The target was the cellulose biosynthesis protein BcsS from Hyphomicrobiales, or possibly one domain of it.

Target sequence: MIAGARLAAVAAVAFAPPALANGEESEERLPLSTVLFASLEAGPAKTFAAIGMKKALTGGLADSGFRLMVKVGVSQEETQARRPHGTTYKGEAQSLLGYEWRIGSTFLALYGGTDYEGEQHEAAAGSVLLNRYGARLHGDLWMTPLTGTMLQASFYVSTINGRLWGRVAPGWLLPRDMGVGDLYLGPEIEAFREREYGKLRLGLHLTGLRLFGLSWRLSGGWQSTSDRPSEAYATLGLHWQR

Its binding site consisted of strands and adjoining loops, with an exposed backbone edge, nonpolar side chains and nearby arginines. The binder was a 70-residue minibinder.

Starting sequence: GIPVLVILKGFTDENVRELMKVAVDMVEPDEYKIVDDDGNIVKAKLEELEDGSVLLTYEYKGEFKELIID

Predicted starting complex, target first:
């Protein structure tokens, strides 16, 4: 039996910016105030993409202060079996206000605000559409606790479907002489749960790659979900500061 | 309640039953809107029966309909 229409929005590519550790040198006269970010996630049955922005409302990104974060995302998944055969599309949007603390090399943030999810199932017999509105709490952590190490962690909770998400990704600095920035390699664990669905990911990440003026993150590994056999996953994220 | 919108390609018992299975799996609202090919809107109500099946009732073009969804 294939699980029902409760397809998880794989909403949260961790956007805790390593940029405070890496990018401070390029704009020393003008404070950087904006992060643009994007992510892509793929598995055999579903794809998710998101874009967003974080804006410093007071001071700059290197200082503690208030932030606005907005994000939109979309996913597509083919469904089978108990549901009529078709494609499920989900769209999401968040508008969050938060505060970020800069404590030495540690970056900690908490955000709260509105959450939206639209769901549409397309089949030969027609379409079913549903919109959900709610609230979200989101947190990010970045730290470099020892020379040559990093820790990235993020979470959110949402009133939409009782949704919970979290990711923890420690990393170790790779030897570098290629001019592509400070790269960290390490394991990652990610968990997602909502009303009748759960997902756990175990994998590796490569964080801090600097190419084309952008900061990149790649990750991949295996995921176990409540509605499918274990399968591979891959993620790609990027961000850019100004 | 929160509306779930069901847009049919052909207003037949088969199509209604098939898409309502999707709708009830997505969330448990107490009222649905069904739209036919011409844009007519039909409000449908759900009632859970004692045996666990779901009774769908609605009126379409002057005819009352009852369908069992399971």
């Amino acid at each position: 039996m294939i699980a029902g229409a409760r397809l998880a929005a794989v909403a949260a590519v961790a956007f805790a910016p390593p940029a405070l550790a890496n990018g401070e040198e390029s704009e020393e006269r003008l404070p950087l105030s904006t992060v643009l970010f994007a992510s892509l996630e793929a598995g055999p049955a579903k794809t998710f993409a998101a874009i967003g922005m974080k804006k410093a409302l007071t001071g700059g990104l290197a200082d503690s202060g208030f932030r606005l974060m907005v994000k939109v995302g979309v996913s597509q998944e083919e469904t089978q079996a108990r549901r009529p055969h078709g494609t499920t599309y989900k769209g999401e949007a968040q508008s969050l206000l938060g505060y970020e603390w800069r404590i030495g090399s540690t970056f900690l943030a908490l955000y709260g605000g509105t959450d939206y999810e639209g769901e549409q199932h397309e089949a030969a017999a027609g379409s079913v559409l549903l919109n959900r509105y709610g609230a979200r709490l989101h947190g990010d952590l970045w730290m470099t606790p020892l020379t040559g190490t990093m820790l990235q962690a993020s979470f959110y909770v949402s009133t939409i479907n009782g949704r919970l998400w979290g990711r923890v990704a420690p990393g170790w600095l790779l030897p570098r002489d290629m001019g592509v920035g400070d790269l960290y390699l390490g394991p990652e664990i990610e968990a997602f749960r909502e009303r009748e669905y759960g997902k756990l990911r175990l994998g590796l990440h490569l964080t801090g790659l600097r190419l084309f003026g952008l900061s990149w993150r790649l990750s991949g590994g295996w995921q176990s979900t409540s509605d499918r056999p274990s399968e591979a996953y891959a993620t790609l994220g990027l961000h850019w500061q100004r | 309640g929160i509306p779930v919108l069901v847009i049919l390609k052909g207003f037949t018992d088969e199509n209604v039953r098939e898409l309502m299975k999707v709708a009830v799996d997505m969330v448990e609202p107490d009222e649905y809107k069904i739209v036919d090919d011409d844009g007519n809107i039909v409000k449908a109500k759900l009632e859970e029966l004692e045996d666990g099946s779901v009774l769908l009732t609605y009126e379409y073009k002057g005819e009352f309909k009852e369908l069992i969804i399971d």

Every structure and outcome described here was computed, and none was measured.

In the starting model, the binder's first strand paired with the target, with backbone hydrogen bonds running from binder L5, I7 and K9 to target L129, S127 and A125, respectively. The binder's first helix lay alongside, covering target P84, H121, V128 and L130 and reaching R82.

Round 1 combined V4L, in the binder's opening loop, with A23K in the first helix, and computed binding went down. Both original residues had only grazed the target, V4 at V128, L129 and L130, and A23 at V128. The variant could not be placed with confidence, so the cost could not be assigned to either larger side chain. The starting design remained the parent sequence.

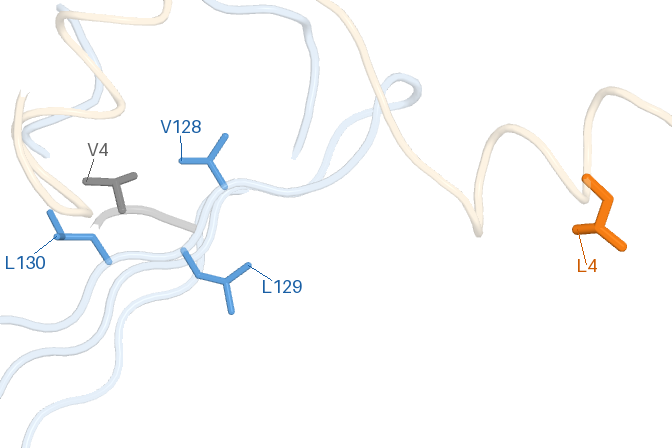
V4L, overlaid on the earlier design's pose near target V128, L129 and L130, with the old side chain gray, the new one orange and target residues blue. Throughout, dashed lines are the polar contacts of just the one model drawn; a bond that most other predictions lack is treated as absent in the text.

Round 2 made V4P alone, which was predicted to bind more tightly. Where valine had merely brushed the target, proline packed against target L130. Its ring restricts the backbone and offers a compact nonpolar surface, which may have helped settle the loop just ahead of the pairing strand. V4P was carried forward.

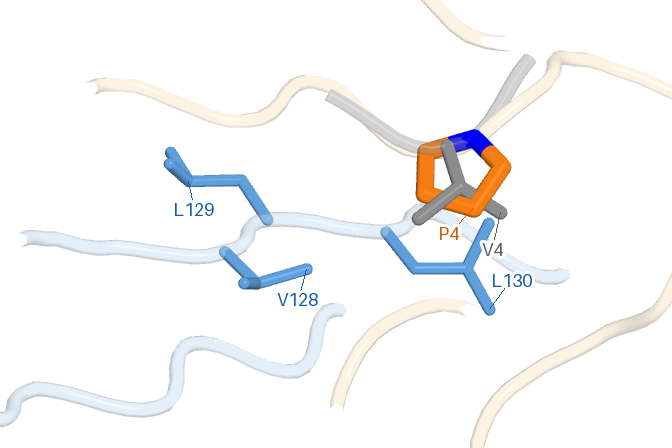
V4P beside target V128, L129 and L130.

In round 3, L19N in the first helix brought a large predicted loss. The leucine had rested on the target stretch from A125 to V128, and the asparagine variant had no reliable pose. Removing nonpolar cover from that stretch was a plausible cost in this sequence, though there were no new contacts to confirm it. The parent sequence was unchanged.

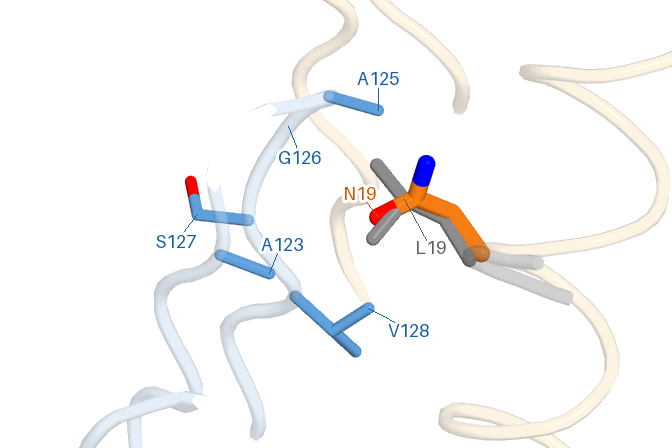
L19N with target A123, A125, G126, S127 and V128.

Round 4 put L5E and I7N into the first strand and left computed binding about the same. Both positions kept their backbone hydrogen bonds, to target L129 and S127, although position 7 no longer packed on L129. Strand pairing uses main-chain atoms, which probably explained why these polar side chains were tolerated. Neither mutation was kept.

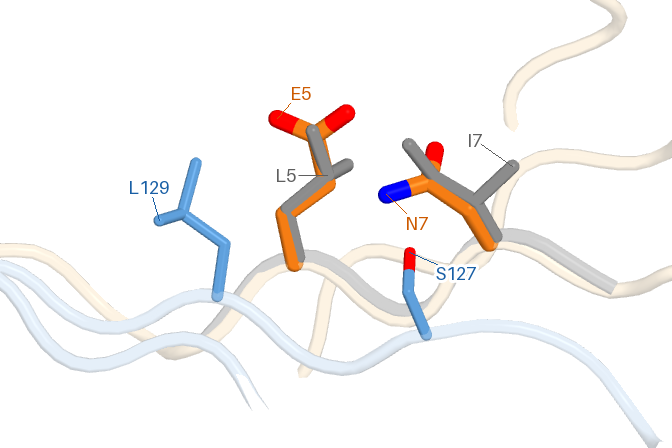
I7N and L5E opposite target S127 and L129.

Round 5 tested D25M in the first helix, a mutation expected to reduce affinity. In the parent sequence, the aspartate formed salt bridges with R82 and R83 on a target loop. Methionine has no charge to offer these arginines, and the variant's placement was uncertain. The missing charge pairing was the likely cause, and D25 stayed.

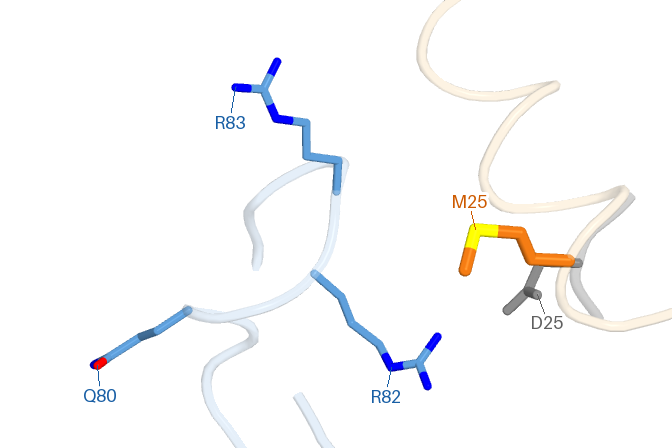
D25M near target Q80, R82 and R83.

Round 6 shortened a first-strand side chain with L8V, for a predicted gain. Leucine and valine alike made only glancing contact with target A125, so the contacts did not explain the result. Valine generally favors strand conformations and may have supported the binder's own structure. L8V joined the parent sequence.

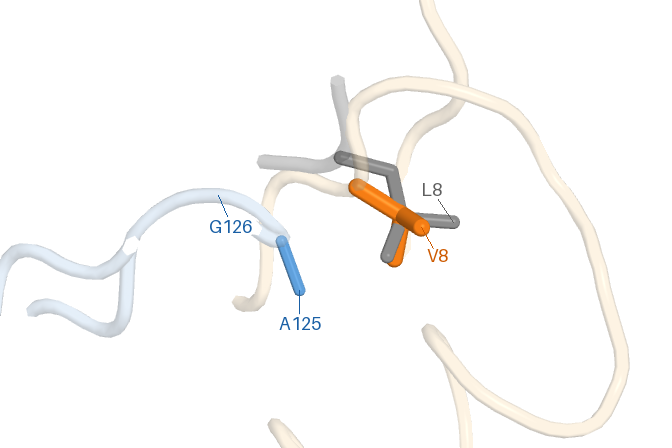
L8V near target A125 and G126.

Round 7 paired L19N with V24I, both in the first helix, and computed binding went up. N19 traded the leucine's broad packing for hydrogen bonds to the backbone of target A125 and S127, while still resting on G126. A small amide is well suited to such exposed main chain. Binder L5 also gained packing on target L129, whereas position 24 had no lasting target contact before or after.

L19N had fared very differently in round 3, when neither V8 nor I24 was present. Either or both may have helped position the asparagine, but no variant separated their effects. Both new mutations were carried forward.

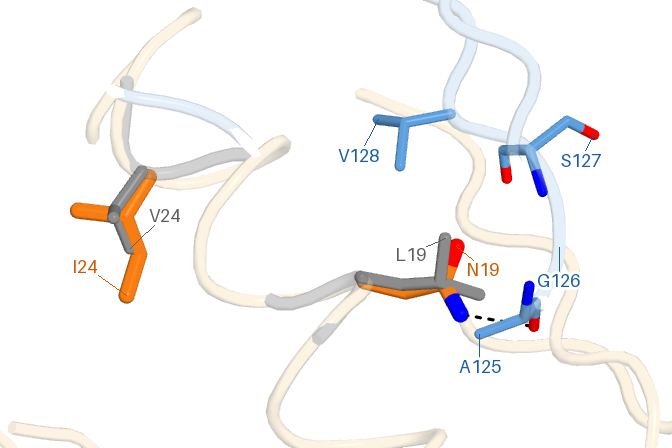
L19N and V24I, shown with target A125, G126, S127 and V128.

Round 8 changed the opening loop with I2V and P4F, and the variant was predicted to bind much more weakly. Position 2 shifted from target Y133 to L130, and F4 reached V128 as well as the L130 that proline had touched. Wider contact at position 4 was therefore no assurance of a better design. Losing the proline's rigidity may have mattered, although I2V could have shared the blame. The pair was dropped.

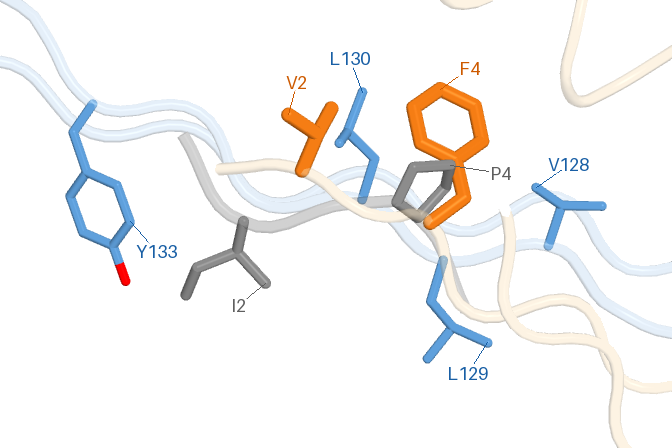
P4F and I2V with target V128, L129, L130 and Y133.

In round 9, M26Y at the end of the first helix was expected to hurt badly. The methionine had fitted among target R83, E119, V128 and L130, with its backbone hydrogen-bonded to R132. No dependable pose emerged with tyrosine, suggesting that a broad, rigid ring could not occupy a space suited to a flexible chain. M26 was retained.

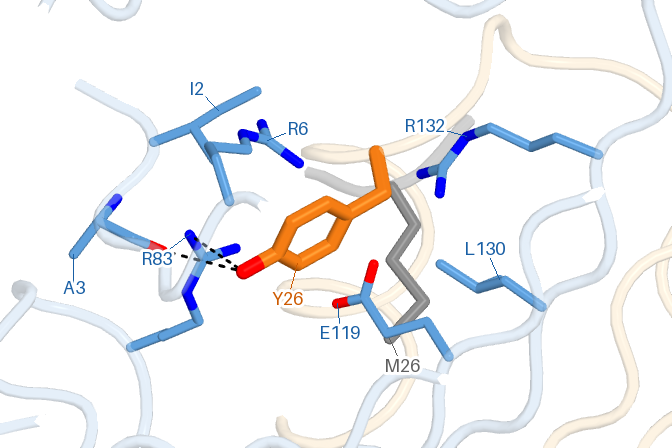
M26Y with the target's I2, A3, R6, R83, E119, L130 and R132.

Round 10 combined P4A in the loop with E18F in the helix, and computed binding fell sharply. Alanine only skimmed target L129 and L130, giving up the proline's packing. F18 kept the glutamate's contact with target P84 and added A125, but binder M26 lost its backbone hydrogen bond to target R132. The losses may have outweighed the added aromatic contact, though neither mutation was tested alone. Both were discarded.

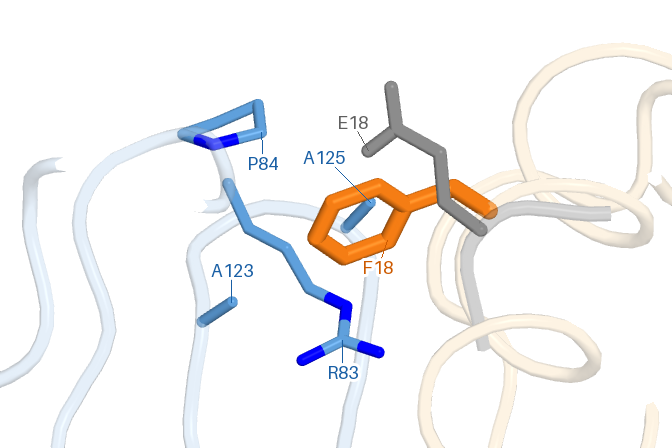
E18F near target R83, P84, A123 and A125.

Round 11 tried N19H, which was expected to reduce affinity greatly. The asparagine had hydrogen-bonded to the target backbone on either side of G126, while the histidine variant could not be positioned reliably. Histidine can also form hydrogen bonds, but its ring probably had the wrong size or geometry for this close approach. The parent sequence kept N19.

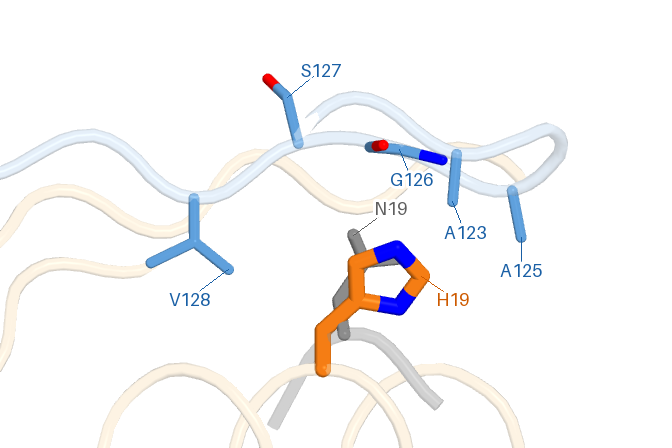
N19H beside target A123, A125, G126, S127 and V128.

Round 12 introduced I2P and P3A in the opening loop, and together they were expected to help. Position 2 gave up its packing on target Y133 for a light touch on L130 and N131, and position 3 stayed at the fringe of L130. Binder L5 also lost its packing on target L129. These thinner contacts did not account for the gain, which may have come from a change in loop shape. Both mutations entered the parent sequence.

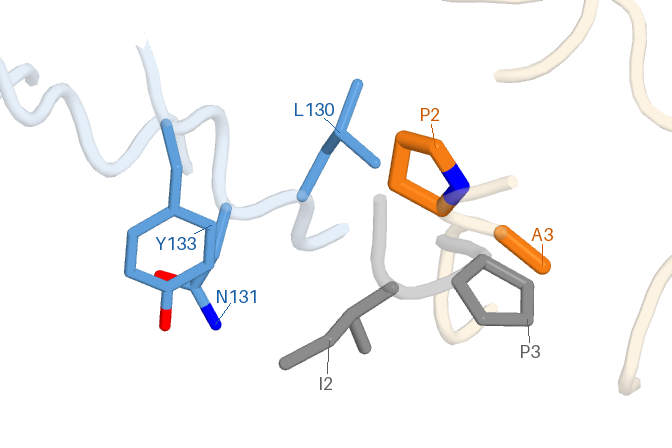
I2P and P3A near target L130, N131 and Y133.

In round 13, L5Y in the strand and E28P in the loop after the helix gave a large predicted loss. Y5 preserved the backbone hydrogen bond with target L129, position 28 had no persistent target contact in either form, and binder P2 gained packing on target L130. Nothing in these contacts explained the drop. Strain from the new proline and the bulk of tyrosine were both possibilities, and neither mutation was adopted.

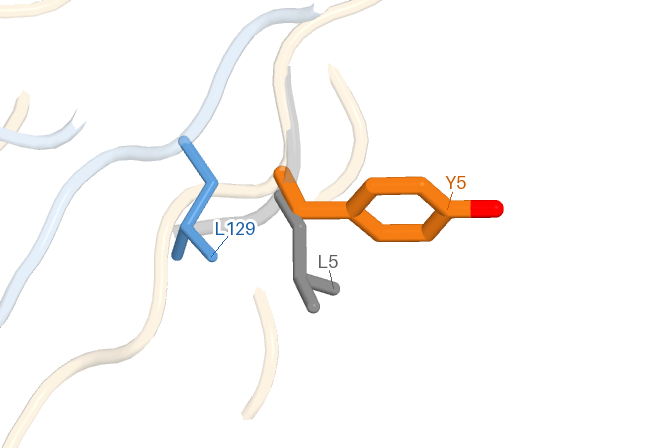
L5Y opposite target L129.

Round 14 made P4N, and computed binding went down steeply. Asparagine still lay against target L130, as proline had, but it brought a polar amide to a nonpolar side chain and freed the backbone. This single mutation, read alongside round 2, suggested that the ring's shape and restraint mattered more than contact alone. P4 stayed in place.

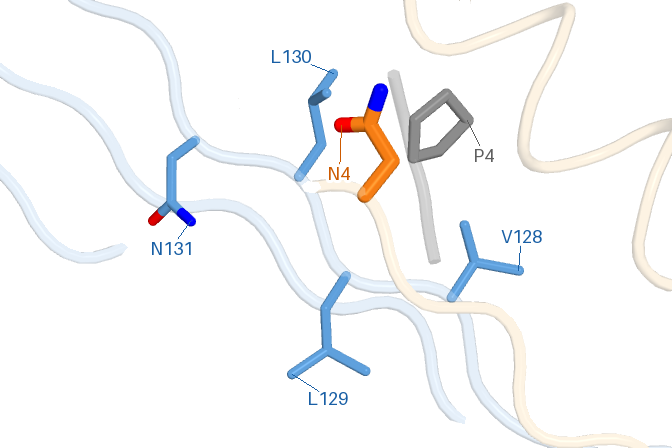
P4N with target V128, L129, L130 and N131.

Round 15 joined L5Q to N19I, and the variant was predicted to bind more weakly. I19 packed on target G126, S127 and V128 but could not make the asparagine's side-chain hydrogen bonds. Q5 kept its backbone bond and gained packing on target L129, which binder I7 lost, while binder A23 came against target V128. Losing the hydrogen bonds at position 19 was a reasonable explanation, although L5Q was not ruled out. The parent sequence stood.

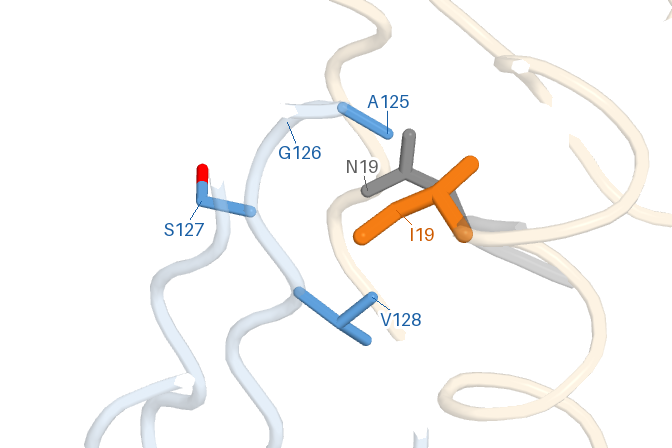
N19I against target A125, G126, S127 and V128.

Round 16 combined L5M with V22Y, a pair expected to hurt considerably. M5 held the backbone bond to target L129. V22 had sat among target R83, P84, H121 and V128, and tyrosine exchanged R83 for R82 and added a hydrogen bond to E119. Binder K9 and A23 also gained packing, on target A125 and V128.

Against that, binder N19 lost its hydrogen bond to target S127, K21 its packing on P84, and D25 its salt bridge with R82. The pattern suggested that the large ring displaced the helix, though its effect was not isolated from L5M. Neither mutation was kept.

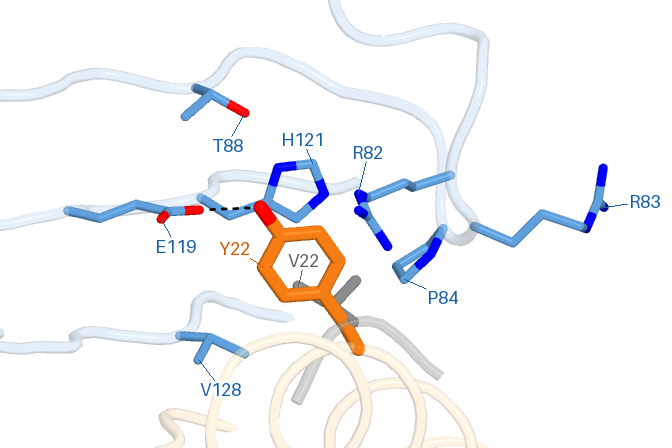
V22Y among target R82, R83, P84, T88, E119, H121 and V128.

The best design overall came from round 12 and carried I2P, P3A, V4P, L8V, L19N and V24I. It was predicted to bind far more tightly than the starting design, and its interface was modelled with confidence.

Final sequence: GPAPLVIVKGFTDENVRENMKVAIDMVEPDEYKIVDDDGNIVKAKLEELEDGSVLLTYEYKGEFKELIID

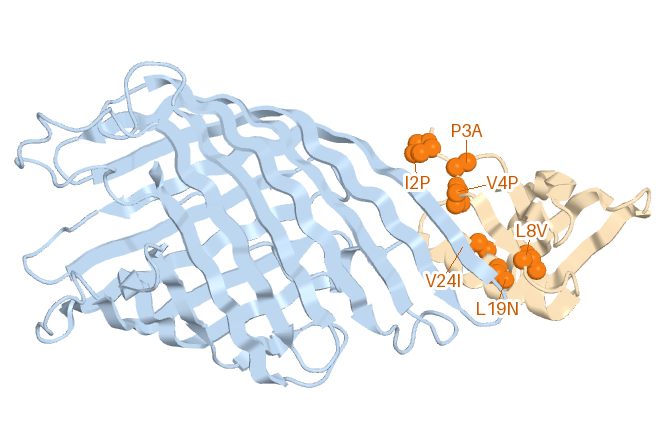
The whole final complex, with the target pale blue, the binder pale orange and side chains that differ from the start as orange spheres.

The predictions favored a binder that paired its backbone at positions 5, 7 and 9 with target L129, S127 and A125, and preceded that strand with a proline at position 4 against target L130. Along the helix, they favored a compact nonpolar residue at 22 between target P84, H121 and V128, an acidic residue at 25 for target R82 and R83, and a flexible methionine at 26 beside target V128 and L130. Asparagine at 19 suited the target backbone at A125 and S127, but did so only in designs that also carried V8 and I24. V8 and the P2 and A3 pair were preferred despite little direct contact.

The predictions argued against replacing binder P4, removing the charge at 25, or putting an aromatic ring at 19 or 26. Aromatic residues at 5, 18 and 22 were also disfavored, with less certainty because each came with a second mutation. Variants that added contacts while giving up existing hydrogen bonds or salt bridges fared worse than those that preserved them.